# A nanobody against a beta/gamma crystallin domain

The target was a beta/gamma crystallin 'Greek key' domain-containing protein from Solitalea koreensis, or possibly one domain of it. Its site combined a largely nonpolar face of beta strands with adjoining, more polar loops. All structures and outcomes below came from prediction rather than measurement, and real binding may differ.

Target sequence: MIDNHLPGKYITVYDKCNYSGKQFNLKPGVYGQSQFNSTMYKKVSSIKIPPGFIVKVFTGDDFNGTTAIYTKSVACLDSVFNNNIGSVIIEQVGSRPVGSH

Starting nanobody (VHH), numbered sequentially: QVQLQESGGGLVQPGGSLRLSCTASESIESLYYIGWYRQISGKERELVARINIGDGRIDYSDSVKGRFTITRDNTKNTVYLQMNSLKRGDTAVYYCNAMRILRIDTYNIWGQGTQVTVSS

Folding the sequences together gives this model.
């Protein structure tokens, strides 16, 4: 059963390639080590990314180390990031108020 | 660019106390985190204490828990590190560090460092 979520409200991270294994939904936001789900910290192997999302991943805790940006789903992370993502920033286009008056 | 200015380092005997200050050039409420790292000679920089600005959570390294306290004064854009029960092993250069995040861009900001020496 698909729940009531509107399409495009979150990305999904998986602990195995090809969008399998344990999964966790992440809304747009900034996820350092303490904000990252403990079961997914350095366990992510695939990422389902709906249109309109930008996902920046880091190998280090708290936005350090090697980084990559994904705008499309990743069926299997390469050897640099597979089981090695320590922090994440998630942006959705148009999700923040424009600084207008 | 956010700038960080440290003060309060110096020479102290084992068991003594020091208070470090770090003043940011803009409101610390705009930062993702702000805190302190240290570099013991011959080692990599390590976290000492950090305030996560959004939720107020404070992280301490295990080596300083119970002895060091980080606090902030938002009206002065300043964070403090109160260091009590200092040990010779606390001798290091202490750096103020902050993270600013704008959309997906990250800005890791460092002060110049202040020397703390614990010696008899």
């Amino acid at each position: 059963m698909i729940d009531n979520h509107l399409p495009g409200k979150y990305i999904t991270v998986y602990d195995k390639c090809n969008y399998s294994g344990k999964q966790f939904n992440l809304k747009p936001g900034v996820y350092g080590q303490s904000q990252f789900n403990s079961t997914m910290y350095k366990k992510v192997s695939s990422i389902k990314i709906p249109p309109g999302f930008i996902v920046k991943v880091f190998t280090g805790d708290d936005f350090n180390g090697t980084t990559a940006i994904y705008t499309k789903s990743v069926a299997c992370l390469d050897s640099v990031f597979n089981n090695n993502i320590g922090s994440v920033i998630i942006e959705q286009v148009g999700s923040r108020p424009v600084g207008s008056h | 660019q956010v700038q960080l200015q440290e003060s309060g380092g110096g020479l102290v005997q084992p068991g003594g106390s020091l208070r470090l200050s770090c003043t940011a050039s803009e409101s610390i409420e705009s930062l993702y985190y702000i805190g302190w790292y240290r570099q013991i000679s011959g080692k990599e920089r390590e976290l000492v204490a950090r305030i996560n600005i959004g939720d107020g959570r404070i992280d301490y390294s295990d080596s300083v828990k119970g002895r060091f306290t980080i606090t902030r004064d938002n009206t002065k854009n300043t964070v403090y590190l109160q260091m009590n029960s200092l040990k010779r092993g606390d001798t290091a250069v202490y750096y103020c560090n902050a993270m600013r995040i704008l959309r997906i861009d990250t800005y890791n900001i460092w002060g110049q460092g202040t020397q703390v020496t614990v010696s008899s």

The target's strands contributed V30, I54, K56, F58, I69, I89 and E91, and its loops G32, S34, Q35, D62, F63 and N64. At the start, the binder's CDR3 lay against the nonpolar face through M99, I101, I104 and T106, while its R103 formed a salt bridge with target E91. Binder Y32 in CDR1 rested on target V30 and F63, and binder R50 and R57 in CDR2 reached the loops. Each round was built on, and compared with, the best design so far, called the parent sequence.

## Round 1: R57A/I101V

With R57A/I101V, predicted affinity for the target worsened. In the parent sequence, R57 in CDR2 had hydrogen-bonded to target S34, and I101 in CDR3 had lain against target V30, F63 and I89. Both side chains became shorter, and the variant could not be placed reliably on the target, so neither replacement could be singled out. Both were discarded.

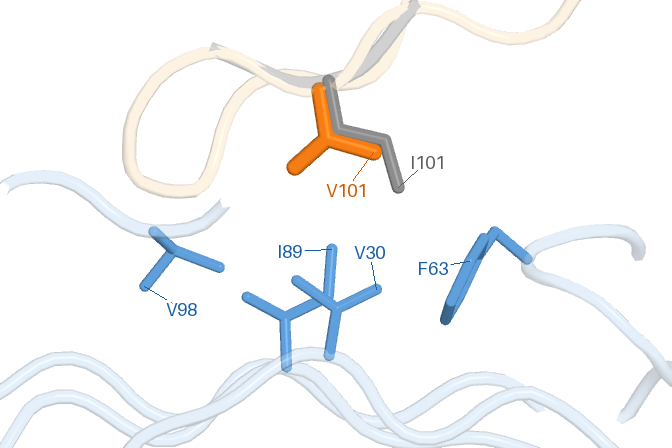
I101V beside target V30, F63 and I89, with the old side chain in gray, the new one in orange and target residues in blue. In every panel, a dashed line is a polar contact in that particular model; the discussion ignores those that don't recur across predictions.

## Round 2: D55G

The model suggested that D55G left affinity about where it was. This CDR2 aspartate had only grazed target Q35, and glycine made no lasting contact. The carboxylate apparently contributed little, and the parent sequence stayed unchanged.

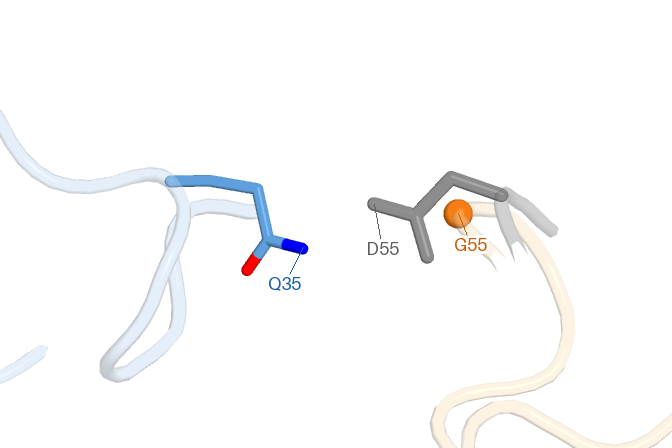
D55G near target Q35.

## Round 3: Y33S/I104V

In this binder, Y33S/I104V was predicted to reduce binding. In CDR1, serine gave up the faint contact of Y33 with target D62. In CDR3, I104 had sat against target I54, I89 and E91, with a backbone hydrogen bond to K56. Valine lay against I54, K56 and I89 but lost that bond and the E91 contact.

The pose shifted, and binder D55 found hydrogen bonds to target S34 and Q35. The smaller valine may have seated the loop less well, although its effect was not separated from that of Y33S. Neither was kept.

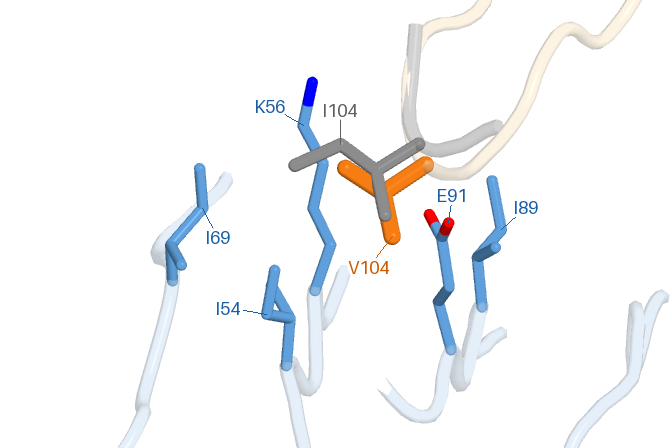
I104V among target I54, K56, I69, I89 and E91.

## Round 4: I104L/T106V

The I104L/T106V variant was expected to keep roughly the affinity of the parent sequence. Leucine, the same size as isoleucine, preserved the contacts of position 104, including the backbone bond, and also leaned on target K56. Valine at 106 touched target F63, whereas threonine had reached F58 as well.

Elsewhere, binder I101 lost target I89, and binder R103 traded its packing on E91 for contacts with P97 and V98 near the end of the target chain. Gains and losses may have balanced, and the pair was not adopted.

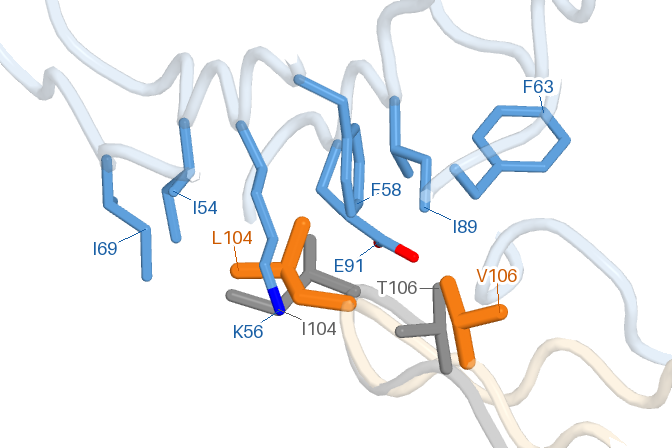
I104L/T106V against target I54, K56, F58, F63 and I89.

## Round 5: R57Q/I101L

After R57Q/I101L, computed affinity fell sharply. The replacements altered the binder's hydrogen-bond partner for target S34 and moved the branch point of the side chain facing target V30, F63 and I89. No trustworthy pose emerged. Leucine may have fitted this patch poorly despite matching isoleucine in size, but there were no dependable contacts to confirm this or to exclude R57Q. Both were dropped.

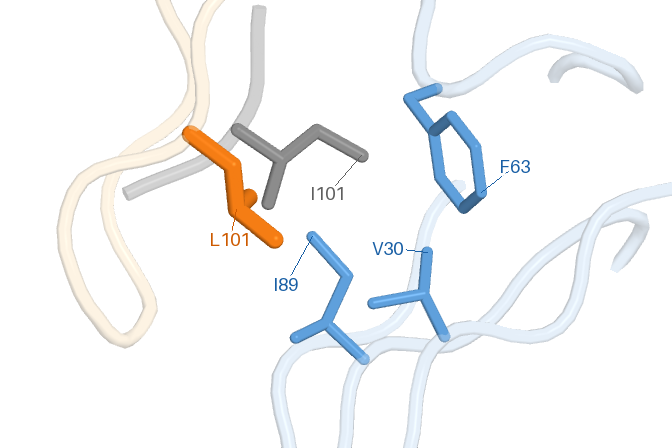
I101L beside target V30, F63 and I89.

## Round 6: M99K

According to the model, M99K left affinity higher than before. Methionine in CDR3 had simply rested on target F63. Lysine kept that contact and added hydrogen bonds to the F63 backbone and to N64. Its hydrocarbon stem and charged tip probably suited a place where an aromatic ring adjoined a polar, acidic loop.

Binder Y32 also gained packing and a hydrogen bond with target D62, and binder D55 bonded to target S34, though I101 lost target I89. This variant became the parent sequence.

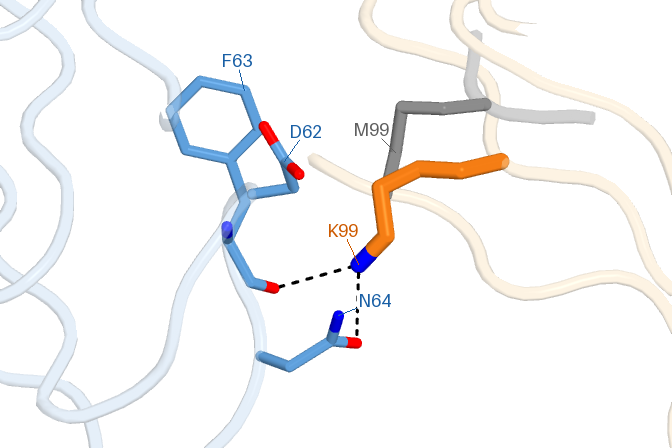
M99K beside target D62, F63 and N64.

## Round 7: Y32N/K99Y

Y32N/K99Y greatly reduced predicted binding. Binder Y32 had covered target V30, D62 and F63 while hydrogen-bonding to Q35 and D62, and binder K99 had bonded to the F63 backbone and N64. Asparagine offered no aromatic surface, and tyrosine put a bulky neutral ring in place of a flexible cation. The resulting pose was too uncertain to interpret, so either change could have been responsible. The parent sequence was retained.

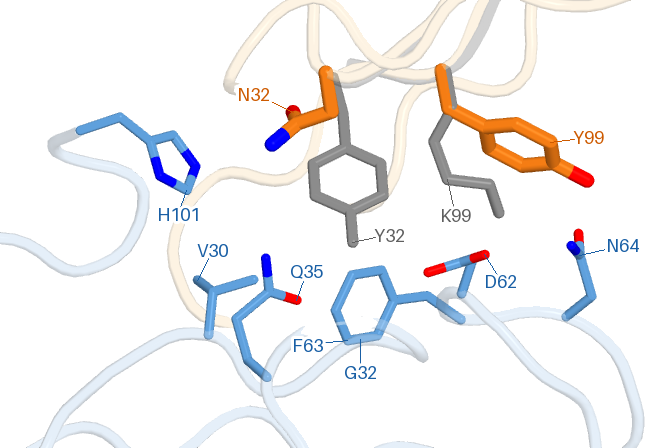
Y32N/K99Y laid onto the earlier design's pose, near target V30, Q35, D62, F63 and N64.

## Round 8: Y33H/I104F

The Y33H/I104F variant was predicted to lose much of its affinity. Histidine settled against target D62, and phenylalanine kept the contacts with target I54, K56 and I89 and the backbone bond, while also reaching E91.

The losses lay elsewhere. Binder K99 left target F63 and bonded to the D62 backbone instead, and binder T106 came away from target F58. The large ring at 104 may have displaced the rest of CDR3, though histidine could have contributed. Neither was carried forward.

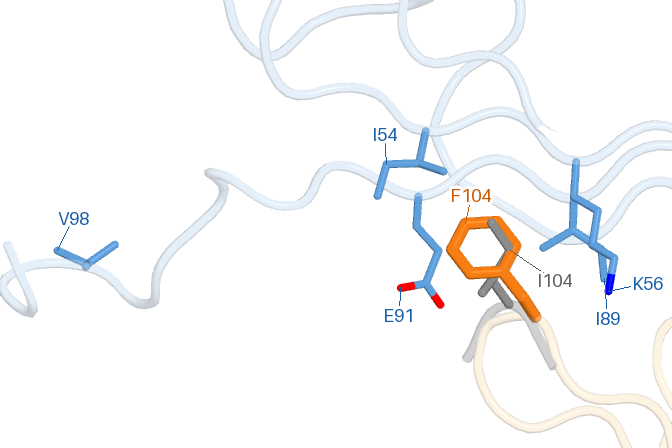
I104F among target I54, K56, I89 and E91.

## Round 9: N108S

On replacement N108S, modelled affinity worsened. In the parent sequence this CDR3 asparagine only brushed target N64, and serine did the same. The contacts did not explain the decline, and asparagine was kept.

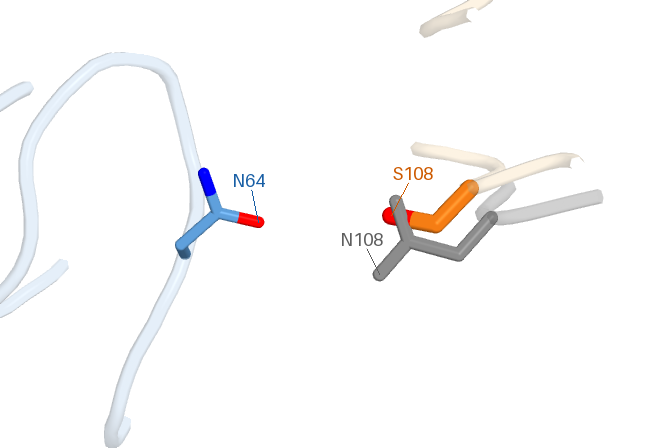
N108S near target N64.

## Round 10: I104S/N108E

The model put affinity far lower with I104S/N108E. Serine retained the backbone hydrogen bond to target K56 but lost the packing on I54, K56 and I89, and binder T106 lost target F58. Glutamate at 108 remained at the fringe of target N64.

A small polar side chain probably left the nonpolar strand surface uncovered, which the backbone bond could not make up for. The added negative charge near an acidic target loop may also have mattered. Both replacements were discarded.

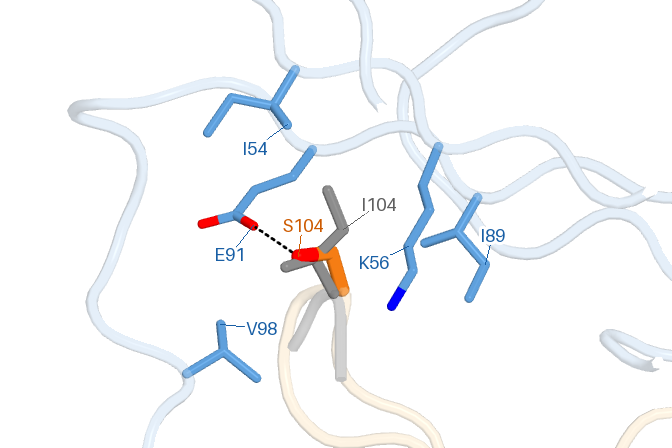
I104S facing target I54, K56 and I89.

## Round 11: N52Y/D55K

In this binder, N52Y/D55K was predicted to boost binding. In CDR2, N52 had made no lasting contact, whereas tyrosine both lay against target D62 and hydrogen-bonded to it. Lysine at 55 gave up the aspartate's bond to target S34 and only skimmed Q35. Binder K99 gained a bond to the target's D62 backbone.

The longer reach of tyrosine offered the most direct explanation, although exchanging an acid for a base near D62 could also have helped. The pair entered the parent sequence together.

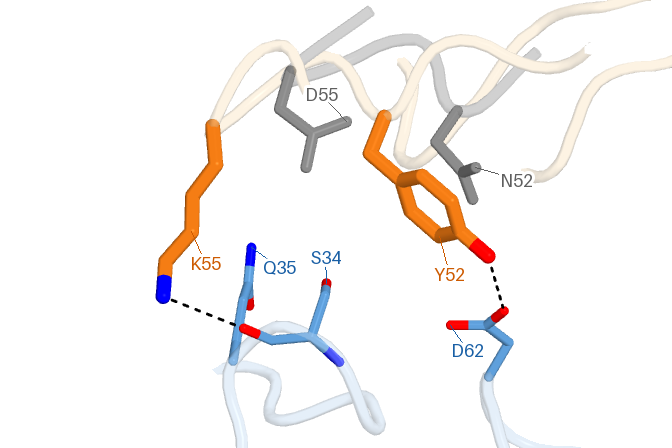
N52Y/D55K near target S34, Q35 and D62.

## Round 12: R103Y/T106V

The R103Y/T106V variant was expected to gain affinity. Tyrosine at 103 surrendered the salt bridge with target E91 but still lay against that residue and also reached I54. Valine at 106 occupied the place of threonine on target F58 and F63. Exchanging a hydroxyl for a methyl group plausibly suited these aromatic rings, though the same replacement had brought no net gain alongside I104L in round 4. Both changes were carried forward.

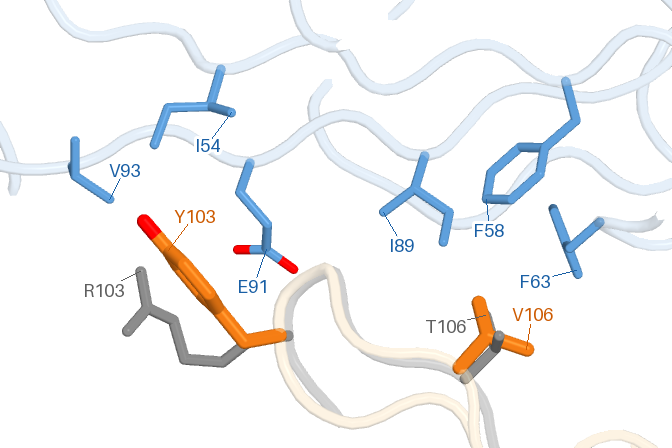
R103Y/T106V against target I54, F58, F63 and E91.

## Round 13: Y52N/V106S

With Y52N/V106S, predicted affinity dropped steeply. Restoring asparagine at 52 removed that position's hold on target D62, and serine at 106 kept only glancing contact with target F58 and F63. Binder Y103 also lost target I54.

Binder K99 regained packing on target F63, and binder D105 formed a salt bridge with target K56, but these apparently did not compensate for weakening two parts of the interface at once. The parent sequence stood.

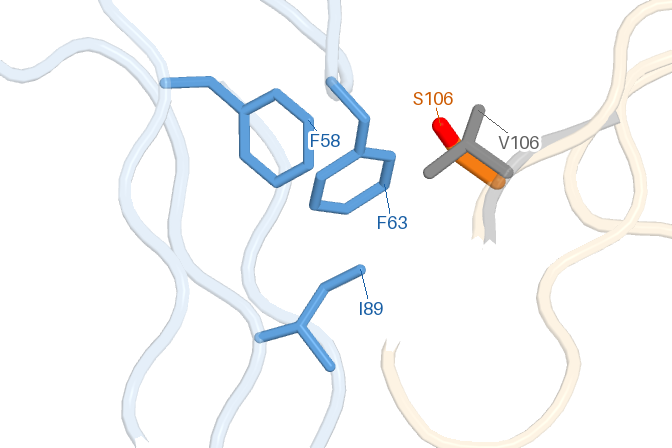
V106S facing target F58, F63 and I89.

## Round 14: Y103R

The model suggested that Y103R left affinity essentially unchanged. Arginine recovered the salt bridge with target E91 and gave up the contact with I54, so charge pairing and aromatic packing seemed comparably useful here. Because this reversed only one replacement from round 12, it pointed to T106V as the likelier source of that gain. Tyrosine stayed in the parent sequence.

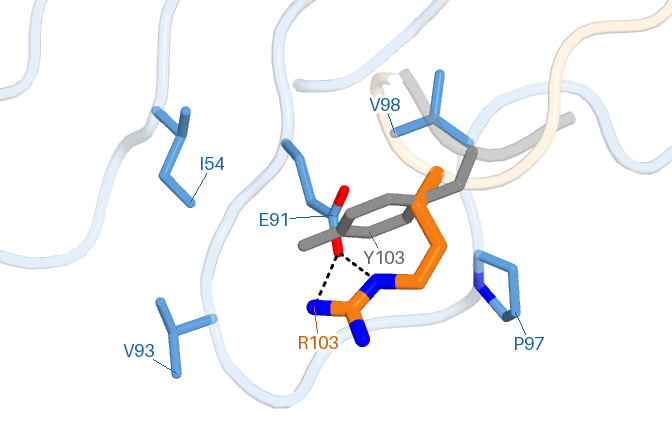
Y103R beside target I54 and E91.

## Round 15: I101A

I101A reduced computed binding. Isoleucine had spanned target V30 and F63, but alanine reached only V30, and binder V106 lost target F58 as well. This single replacement suggested that bulk at 101 both covered F63 and steadied the neighbouring part of CDR3. With the paired valine and leucine replacements of rounds 1 and 5, it was consistent with a preference for the size and shape of isoleucine, which was retained.

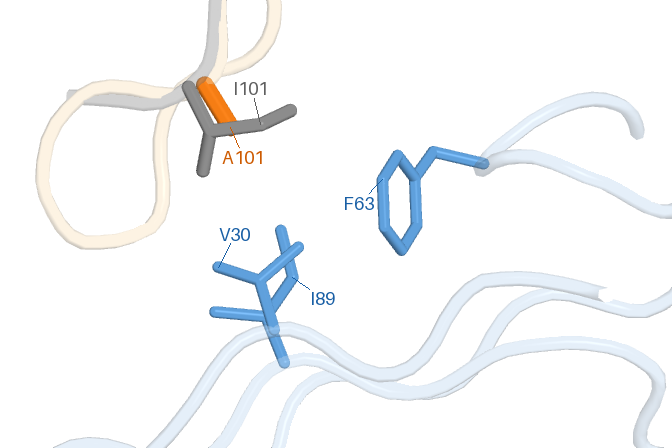
I101A beside target V30, F63 and I89.

## Round 16: R57S/I104L

The R57S/I104L variant was predicted to hold about the same affinity. By this stage binder R57 only grazed target S34, so serine had little contact to lose. Leucine again preserved the packing on target I54, I89 and E91 and the backbone bond, and also leaned on K56, while binder Y103 lost I54.

The tolerance of serine hinted that position 101 had mattered more than 57 in rounds 1 and 5, although the background had since changed. Neither replacement was adopted.

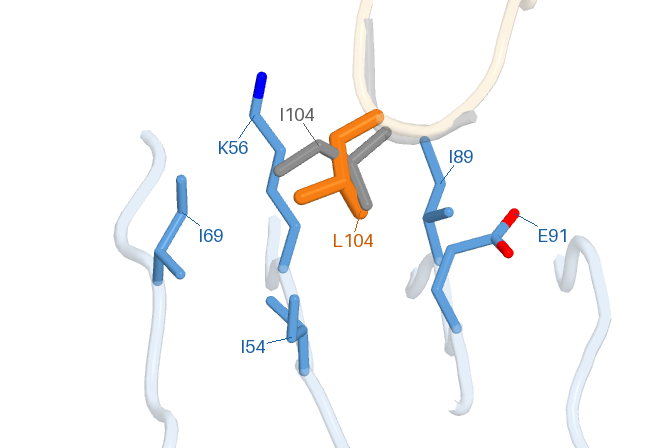
I104L among target I54, K56, I69, I89 and E91.

## Round 17: Y33L/Y103W

With Y33L/Y103W, modelled affinity was roughly maintained. Leucine at 33 made closer contact with target D62. Tryptophan kept target I54 and E91, spread onto S95, R96 and P97, and hydrogen-bonded to S95 and the Q92 backbone.

The larger footprint brought no predicted benefit, perhaps because the added contacts lay on a terminal stretch of the target that could be mobile. The parent sequence was left as it was.

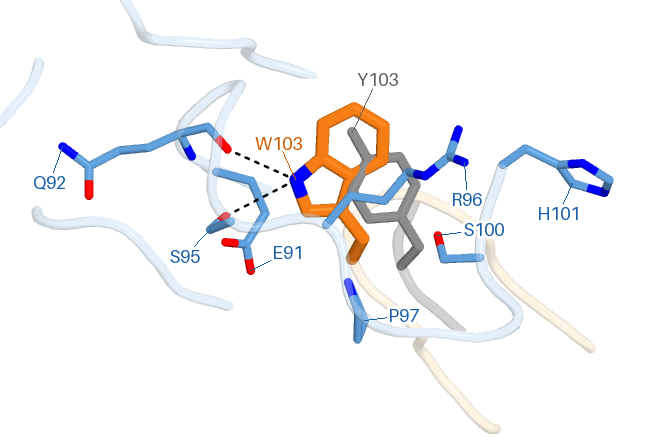
Y103W beside target E91, Q92, S95, R96 and P97.

## Round 18: Y52Q/I104V

The model left Y52Q/I104V with far lower affinity than the parent sequence. Glutamine at 52 hydrogen-bonded to target S34, abandoning the packing and bond that tyrosine had made with D62. Valine at 104 kept its packing partners and the backbone bond to target K56.

The loss of D62 was the clearest change and echoed round 13. Valine had also accompanied a decline in round 3, however, so its smaller size may have contributed. Neither was kept.

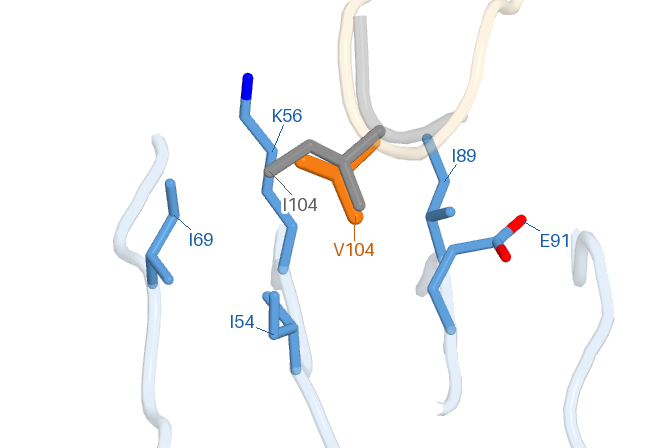
I104V among target I54, K56, I69, I89 and E91.

## The final design

The best design was the one from round 12, carrying N52Y/D55K/M99K/R103Y/T106V. It was predicted to bind far better than the starting nanobody, and its interface was modelled with confidence.

Final sequence: QVQLQESGGGLVQPGGSLRLSCTASESIESLYYIGWYRQISGKERELVARIYIGKGRIDYSDSVKGRFTITRDNTKNTVYLQMNSLKRGDTAVYYCNAKRILYIDVYNIWGQGTQVTVSS

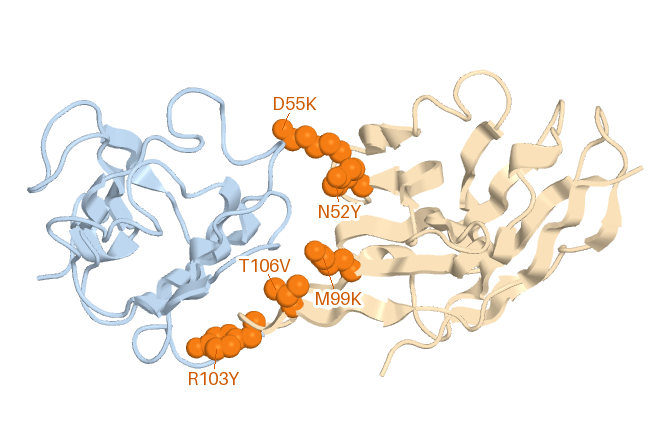
The whole final complex, with the target in pale blue, the binder in pale orange and side chains that differ from the start as orange spheres.

## What the target wanted from a binder

On the nonpolar face, the predictions favored well-fitted aliphatic side chains in CDR3: isoleucine at 101 against target V30 and F63, isoleucine or leucine at 104 against target I54 and I89, and valine at 106 against target F58 and F63. Position 104 also made a backbone hydrogen bond to target K56.

At the target's D62 to N64 loop, they favored side chains with both reach and hydrogen-bond donors: lysine at binder position 99 and tyrosines at 32 and 52, although neither tyrosine was tested alone. Binder position 103 accepted arginine, tyrosine or tryptophan beside target E91, and 55 and 57 appeared to contribute little direct contact.

The predictions disfavored alanine at 101 and, for no visible reason, serine at 108. On the less certain evidence of paired replacements, they also argued against valine or leucine at 101, a smaller, polar or aromatic residue at 104, serine at 106, tyrosine at 99, and an amide in place of the tyrosine at 32 or 52.